# Designing a minibinder against an HNH endonuclease

The binder covers an arginine-rich surface of an Enterobacterales HNH endonuclease, made of helices, a short strand and loops. All structures and binding effects here are computational estimates, still to be confirmed by experiment.

Target: MVKSANGRMPINGKFAGRMYPLESLPVGIRSKYPHSVPFNHAGFPDFTRYAIKNVRIELGRTRGIDFARADRAAGYDRANPRPGNYTWHHYQDSGYMQLIPTDIHAAVKHTGGIATGR

Starting binder, 92 residues: QFEIDFSGFDLDEEMREYLEMTARMFARILRLVESGGSVRVRYFPSDNDDNPYEDIYIFYDSNGDIIIAFYADEMRLFYRYFRRYLRRRLAQ

The two are predicted to dock like this:
């Protein structure tokens, strides 16, 4: 299990190498997302099964800049914006971004990939 | 139409584009409410005591479909510049 940059264990790091329990999800979320989200051996979630876009970016100084860069890398723009019900997730590999449904992202509490450093 | 821009602010182009995108998304929520539509917001706290701004706010329509979500730090950053935008507009 890997500690974050601030020396704390990742949120829900106890699930390292295991699956997030479906019974811990609200019933509406479980019915939409029946596949458990695995946590890797470092204690970070792997949302890959639910990702609709995967891009690699150079990380900026803020989360907002990272999202703008990810949008451009994925081909989104003002005329064709990112779907509003999806959220960019910082994967544990630096600069690797996954676009996943907002509700499963929020329901499975976790520490994002930027916690180990920018 | 309700459009917010940050021209004339001392911002790099990338930050300006991000803030203006955020402004357009927030303005859509406000216009939906003004037209009589319903918007619900739910708060999803992070368990990270060292960074409470990782909390997420999710906005839903009357059907329960997600319209958009913002991290708390995104909303805080947007609010800082939006206040400055309003002051400048009212001074003109």
């Amino acid at each position: 299990m890997v500690k974050s940059a601030n020396g704390r264990m990742p949120i829900n790091g106890k699930f390292a190498g295991r699956m997030y329990p479906l019974e811990s999800l609200p019933v509406g979320i479980r019915s939409k997302y029946p596949h458990s989200v695995p946590f890797n051996h470092a204690g970070f979630p792997d949302f890959t099964r639910y990702a609709i876009k995967n891009v690699r970016i150079e990380l900026g100084r803020t989360r907002g800049i990272d999202f703008a860069r990810a949008d451009r890398a994925a081909g989104y723009d003002r005329a064709n914006p990112r779907p509003g019900n999806y959220t960019w997730h910082h994967y544990q590999d630096s600069g690797y971004m996954q676009l996943i449904p907002t509700d499963i992202h929020a329901a499975v509490k976790h520490t994002g990939g930027i916690a180990t450093g920018r | 139409q309700f459009e917010i821009d940050f021209s004339g602010f001392d911002l790099d182009e990338e930050m300006r584009e991000y803030l203006e995108m955020t402004a357009r998304m927030f303005a859509r929520i406000l216009r939906l409410v003004e037209s009589g539509g319903s918007v619900r917001v739910r708060y999803f706290p992070s368990d990270n005591d060292d960074n409470p701004y990782e909390d997420i706010y999710i906005f839903y329509d009357s059907n329960g479909d997600i319209i958009i979500a913002f991290y708390a730090d995104e909303m805080r950053l947007f609010y800082r510049y939006f206040r400055r935008y309003l002051r400048r507009r009212l001074a003109q």

Each step alters the template, the best design so far, and is compared with it. Substituted residues belong to the binder, and the partners they contact belong to the target.

## Step 1: Asp50 to Glu, Ile67 to Val, Glu74 to Arg

Problem: Loop residue Asp50 salt-bridges Arg8, Ile67 grazes Gly84 and Asn85, and Glu74 rests against Phe67. How do these substitutions fare?

Solution: Predicted affinity falls sharply, and no reliable pose emerges. Arg74 may be repelled by this positive surface.

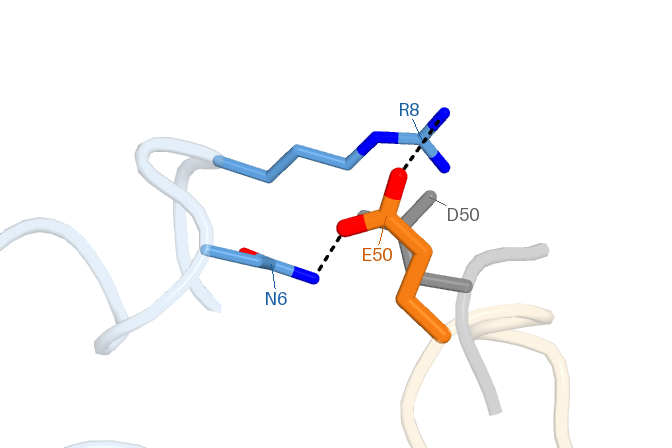
Asp50 to Glu near Asn6 and Arg8, with the old side chain gray, the new orange and target residues blue. Dashes in these pictures mark polar contacts in a single prediction; the text follows the consensus of the predictions, so the two can differ.

## Step 2: Glu14 to Tyr, Arg24 to Trp, Asp47 to Glu

Problem: On helix 1, Glu14 salt-bridges Arg69 and Arg72, while Arg24 meets the like-charged Arg78. Loop residue Asp47 pairs with Lys109. What follows?

Solution: Predicted binding is greatly reduced, with placement uncertain. Tyrosine cannot form salt bridges, a plausible cost.

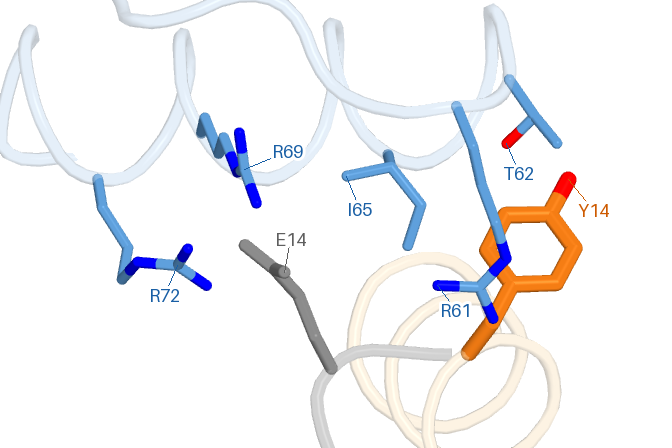
Glu14 to Tyr, overlaid on the earlier pose, near Arg69 and Arg72.

## Step 3: Asp47 to Lys, Glu54 to Arg, Ile56 to Glu

Problem: Asp47 pairs with Lys109 and Glu54 with Arg63; Ile56, on strand 2, brushes His105. What do the new charges do?

Solution: Predicted affinity drops steeply, leaving no dependable pose. Two attractions probably become repulsions.

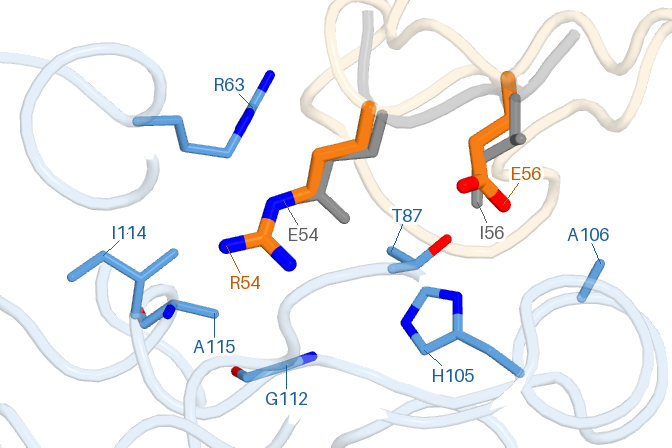
Glu54 to Arg and Ile56 to Glu near Arg63 and His105.

## Step 4: Arg24 to Ser, Met25 to Lys, Ile56 to Ser

Problem: Arg24 lies against Arg78, Met25 skims Arg82, and Ile56 skims His105. Do these positions matter?

Solution: Predicted binding is much reduced, and the pose is unresolved. Lys25 may simply move the repulsion to Arg82, while Ser56 gives up hydrophobic bulk.

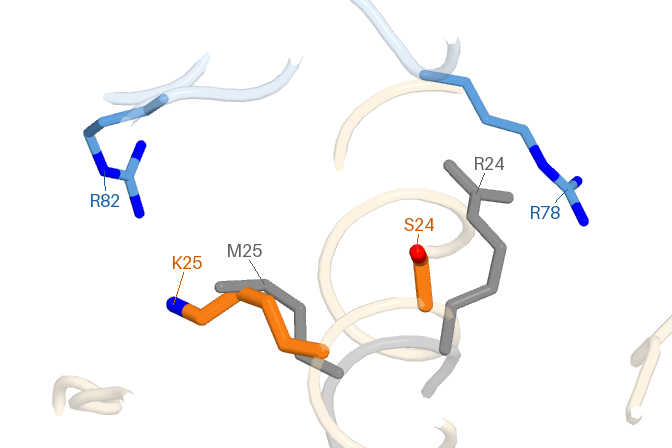
Arg24 to Ser and Met25 to Lys near Arg78 and Arg82.

## Step 5: Met15 to Trp, Glu54 to Arg, Ala69 to Asn

Problem: Met15, on helix 1, leans on Ile65. Glu54 pairs with Arg63, and Ala69, on strand 3, grazes Gly84, Thr87 and Thr102. Is there room for larger residues?

Solution: Predicted affinity falls heavily, without a trustworthy pose. Crowding or repulsion from Arg63 could be responsible.

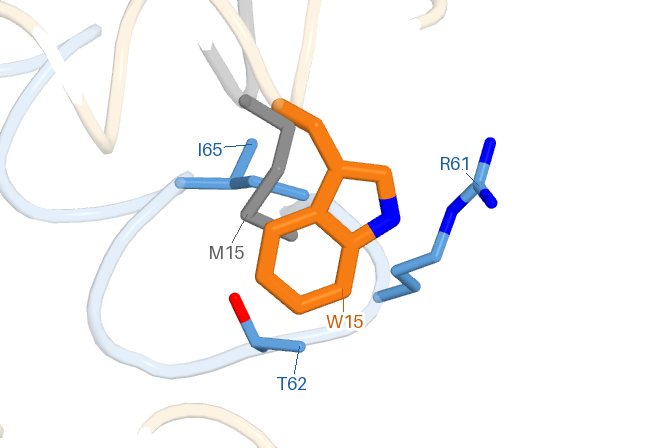
Met15 to Trp near Arg61, Thr62 and Ile65.

## Step 6: Glu3 to Tyr, Met15 to Ile, Pro45 to Thr

Problem: Glu3 salt-bridges Arg78, Met15 touches Ile65, and Pro45's backbone hydrogen-bonds to Lys109. Which way does the prediction move?

Solution: Predicted affinity falls. Ile15 and Thr45 preserve those contacts, but Tyr3 finds no steady partner. Binder Glu20 takes over Arg78, perhaps too little compensation, since binder Asp12 also loses Arg61.

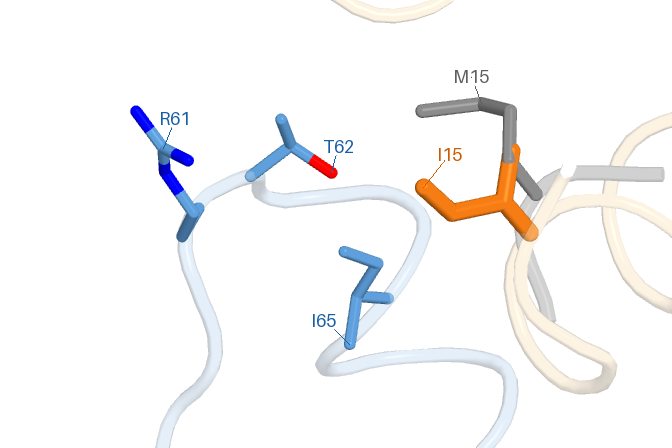
Met15 to Ile near Arg61, Thr62 and Ile65.

## Step 7: Tyr18 to His, Asp47 to Ala

Problem: Tyr18, on helix 1, covers Gly64; Asp47 touches Ile11 and pairs with Lys109. What do smaller side chains bring?

Solution: Predicted binding is reduced. His18 settles against Ala68, and Ala47 keeps only Ile11. The missing salt bridge is a possible cause.

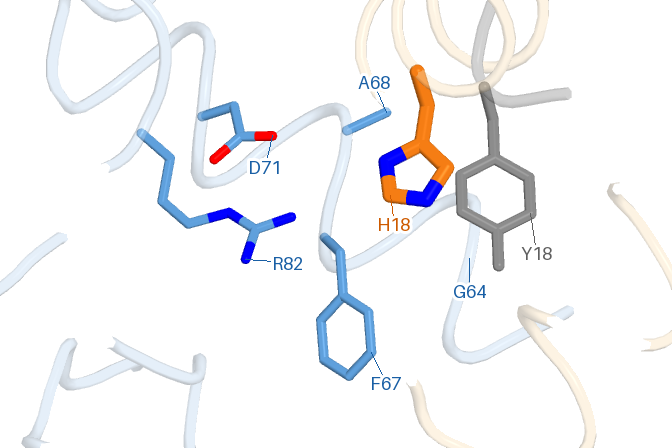
Tyr18 to His near Gly64, Phe67 and Ala68.

## Step 8: Asp47 to Glu, Ile56 to Leu, Asp73 to Asn

Problem: Asp47 pairs with Lys109, Ile56 brushes His105, and Asp73, on helix 2, salt-bridges Arg63. How do close chemical relatives perform?

Solution: Predicted affinity falls a long way, and the pose is in doubt. Asn73 resembles aspartate but lacks its charge, which Arg63 may require.

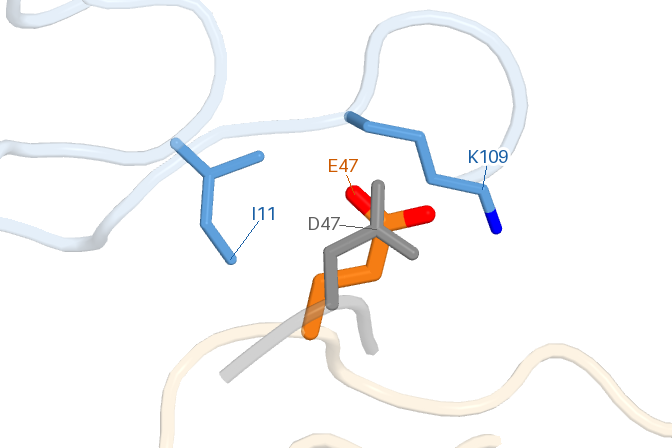
Asp47 to Glu near Ile11 and Lys109.

## Step 9: Glu14 to Gln, Asp47 to Pro, Ile67 to Gln

Problem: Glu14 bridges Arg69 and Arg72, Asp47 pairs with Lys109, and Ile67 grazes Gly84 and Asn85. Can neutral residues serve?

Solution: Predicted binding is severely reduced, with no convincing placement. Removing the acids behind three salt bridges likely contributes.

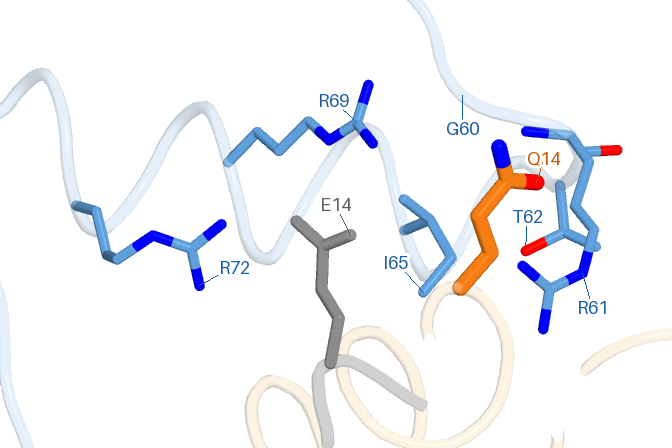
Glu14 to Gln, overlaid on the earlier pose, near Arg69 and Arg72.

## Step 10: Glu17 to Gln, Tyr71 to Glu

Problem: Glu17, on helix 1, salt-bridges Arg72. Tyr71, on strand 3, nestles among Arg63, Phe67 and His105, hydrogen-bonding to the histidine. What does relocating an acid do?

Solution: Predicted affinity plunges, and no firm pose remains. Glutamate probably cannot fill the ring's place, and Gln17 forfeits a charge pair.

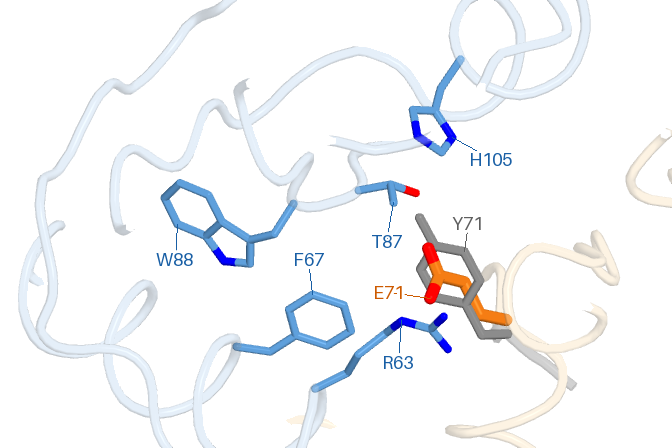
Tyr71 to Glu near Arg63, Phe67 and His105.

## Step 11: Phe44 to Tyr, Asn48 to Phe, Asp50 to Thr

Problem: Phe44, on strand 1, touches Ala106. In the following loop, Asn48 touches Ile11 and Asp50 pairs with Arg8. What is the result?

Solution: Predicted binding is reduced. Tyr44 retains Ala106, but Phe48 has no stable contact and Thr50 only skims Arg8, suggesting a loosened loop.

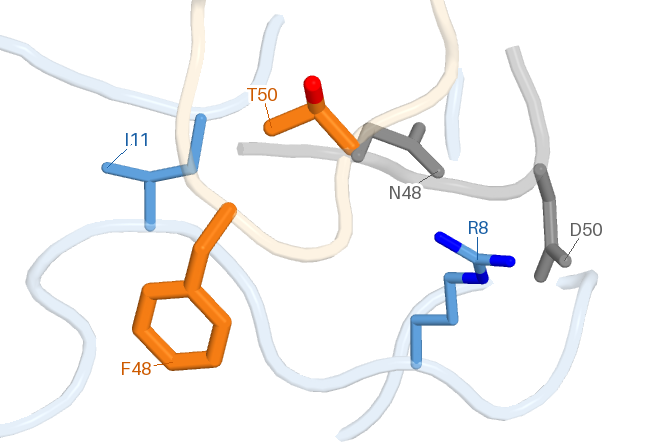
Asn48 to Phe and Asp50 to Thr near Arg8 and Ile11, with the old binder overlaid on the new pose.

## Step 12: Met15 to Glu, Tyr53 to Asp, Asp65 to Asn

Problem: Met15 leans on Ile65. In the loops, Tyr53 grazes Arg63 and binder Asp65 has no steady partner. How does the design respond?

Solution: Predicted affinity rises, and this becomes the template. Glu15 hydrogen-bonds to Thr62 and touches Gly64 and Ile65; Asp53 rests against Arg63; Asn65 stays free. Binder Tyr71 gains a hydrogen bond to Trp88's backbone, though binder Asp12 loses Arg61. The new acids plausibly suit this positive patch, but neither is tested alone.

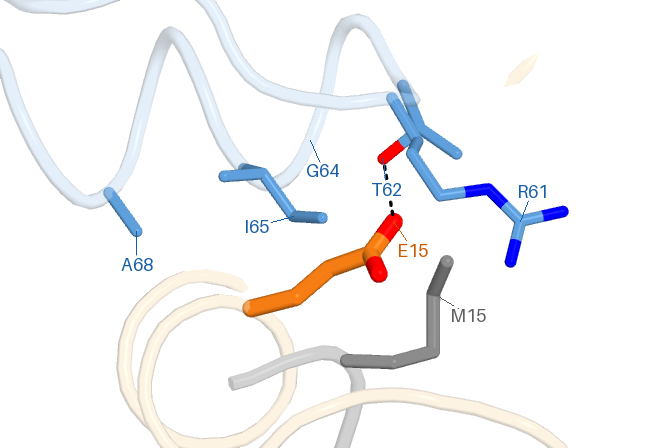
Met15 to Glu near Thr62, Gly64 and Ile65.

## Step 13: Tyr71 to Met, Glu74 to Tyr

Problem: Tyr71 now contacts Arg63, Phe67, Thr87, His105 and Trp88's backbone, while Glu74 brushes Phe67. Can the aromatic ring move?

Solution: Predicted binding is strongly reduced, the pose unsettled. Methionine, like glutamate earlier, lacks the ring and hydroxyl this site seems to favor.

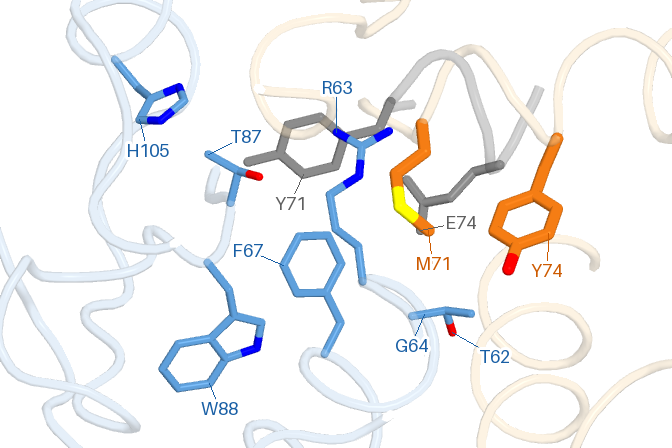
Tyr71 to Met and Glu74 to Tyr near Phe67, Trp88 and His105.

## Step 14: Glu14 to Asn, Glu20 to Asp

Problem: Along helix 1, Glu14 bridges Arg69 and Arg72, and Glu20 pairs with Arg78. What does shortening both do?

Solution: Predicted affinity falls steeply. Asn14 merely touches Ile65, and Asp20 has no lasting contact. Charge at 14 and reach at 20 may both matter.

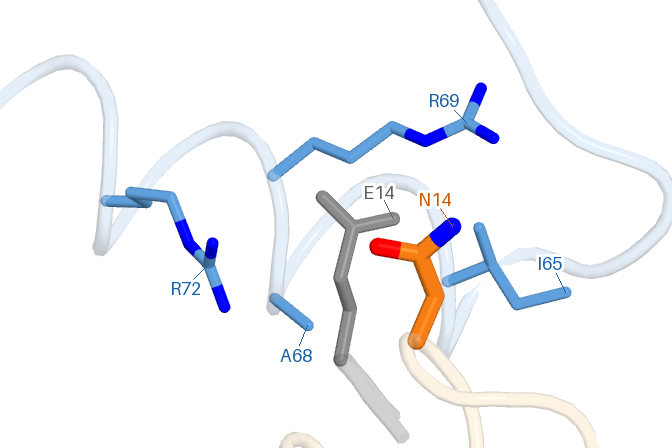
Glu14 to Asn near Ile65, Arg69 and Arg72.

## Step 15: Asp12 to Glu, Arg24 to Lys

Problem: Loop residue Asp12 touches Ile65, and Arg24 sits near Arg78. With charges conserved, what changes?

Solution: Predicted binding is reduced. Glu12 gains a salt bridge to Arg61 and Lys24 only grazes Arg78, but binder Glu54 loses Arg63. These contacts do not clearly explain the decline.

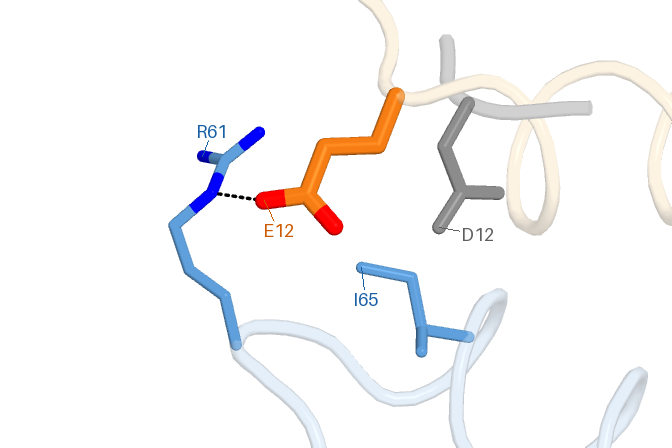
Asp12 to Glu near Arg61 and Ile65.

## Step 16: Met25 to Asn, Asp47 to Ala, Ile66 to Val

Problem: Met25 lies against Arg82, Asp47 now just brushes Ile11 and Lys109, and loop residue Ile66 touches Asn85 and Asp103. What does trimming them do?

Solution: Predicted affinity falls. Ala47 touches Ile11 and Val66 keeps both partners, but Asn25 disengages. Binder Glu54 loses Arg63, and Tyr71 loses Trp88 and its packing against His105, suggesting a wider loosening.

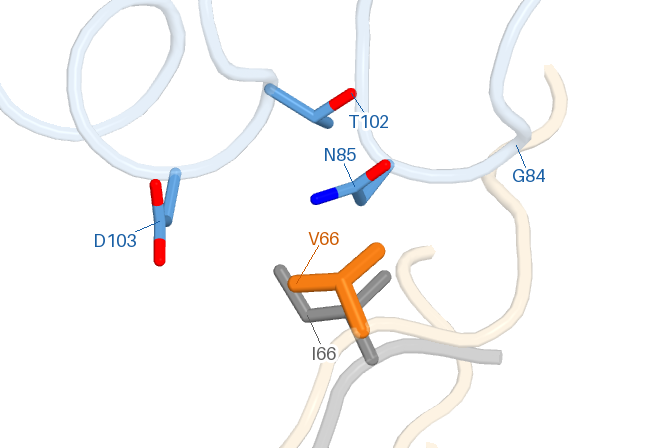
Ile66 to Val near Asn85 and Asp103.

## Step 17: Ala23 to Glu, Ile66 to Val

Problem: Ala23, on helix 1, has no steady partner; Ile66 touches Asn85 and Asp103. What comes of another acid and a smaller hydrophobe?

Solution: Predicted binding is reduced, although Glu23 pairs with Arg78 and binder Asp12 regains Arg61. Val66 loses Asp103, and hydrogen bonds from binder Pro45 to Lys109 and Asp50 to Asn6 disappear, perhaps outweighing the gains.

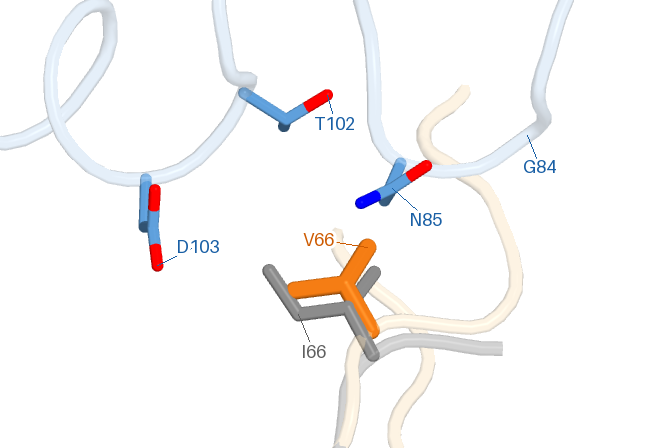
Ile66 to Val beside Gly84, Asn85, Thr102 and Asp103.

## Step 18: Met21 to Tyr, Asp47 to Glu, Asp53 to Tyr

Problem: Met21, on helix 1, fits against Asp71, Asp77 and Pro81. Asp47 skims Ile11 and Lys109, and Asp53 touches Arg63. How does added bulk fare?

Solution: Predicted affinity drops sharply, with no credible pose. A rigid ring may not fit where flexible methionine does, and Tyr53 removes an acid beside Arg63.

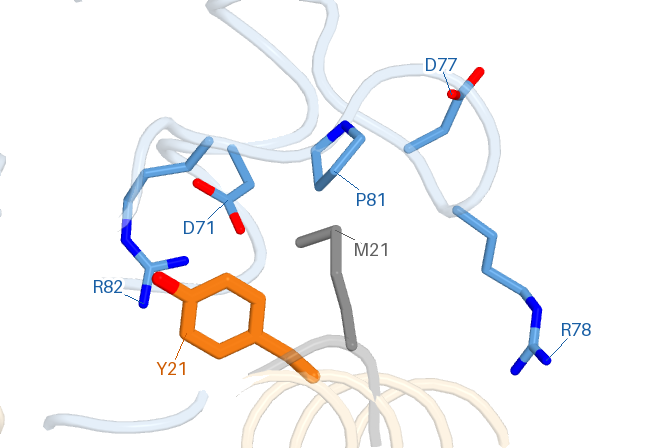
Met21 to Tyr, overlaid on the earlier pose, near Asp71, Asp77 and Pro81.

## Step 19: Tyr18 to His, Ile68 to Ser

Problem: Tyr18 now rests on Phe67, Ala68 and Asp71, while binder Ile68, on strand 3, grazes Gly84. What does this pairing yield?

Solution: Predicted binding is greatly improved, making this the template. His18 lies against Gly64 and Phe67, and Ser68 still grazes Gly84. Binder Glu3 gains a salt bridge to Arg78, and binder Arg28 a hydrogen bond to Arg82's backbone. Smaller residues may let the binder seat better, but His18 also appears in step 7's decline, so it cannot be credited alone.

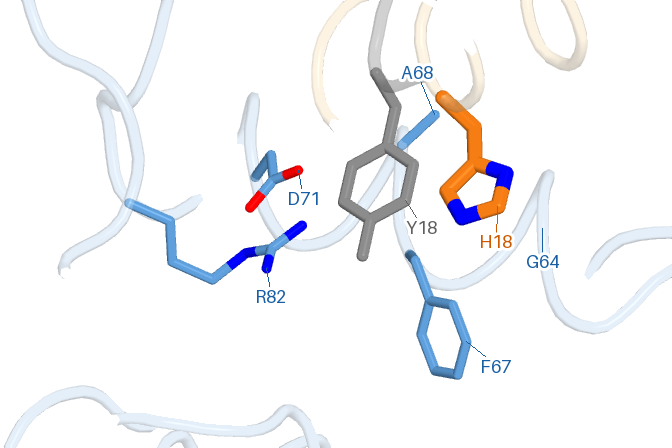
Tyr18 to His near Gly64, Phe67, Ala68 and Asp71.

## What this target wants

The best design combines steps 12 and 19, with a confidently modelled interface and far higher predicted affinity than the start.

Final binder: QFEIDFSGFDLDEEEREHLEMTARMFARILRLVESGGSVRVRYFPSDNDDNPDEDIYIFYDSNGNIISAFYADEMRLFYRYFRRYLRRRLAQ

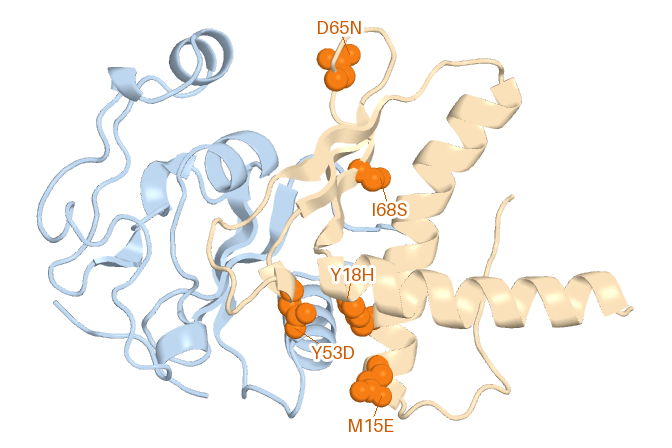
The final complex, target pale blue and binder pale orange, with changed side chains as orange spheres.

The predictions favor acids facing the target's arginines: binder Glu14 and Glu17 at Arg69 and Arg72, Asp12 and Glu15 at Arg61, Asp73 at Arg63, Asp50 at Arg8, and Glu3 at Arg78.

They also favor keeping binder Tyr71, whose ring and hydroxyl suit the site around Phe67, Trp88 and His105. Flexible Met21 and Met25 and hydrophobic Phe44, Ile56, Ile58 and Ile66 supply further packing. Compact His18 and Ser68 are favored together, alongside the earlier substitutions.

The predictions argue against reversing or neutralizing the paired acids, replacing Asp47, or putting large rings at 15 and 21, and an added salt bridge guarantees nothing. Because every step combines substitutions, these single-position preferences remain inferences.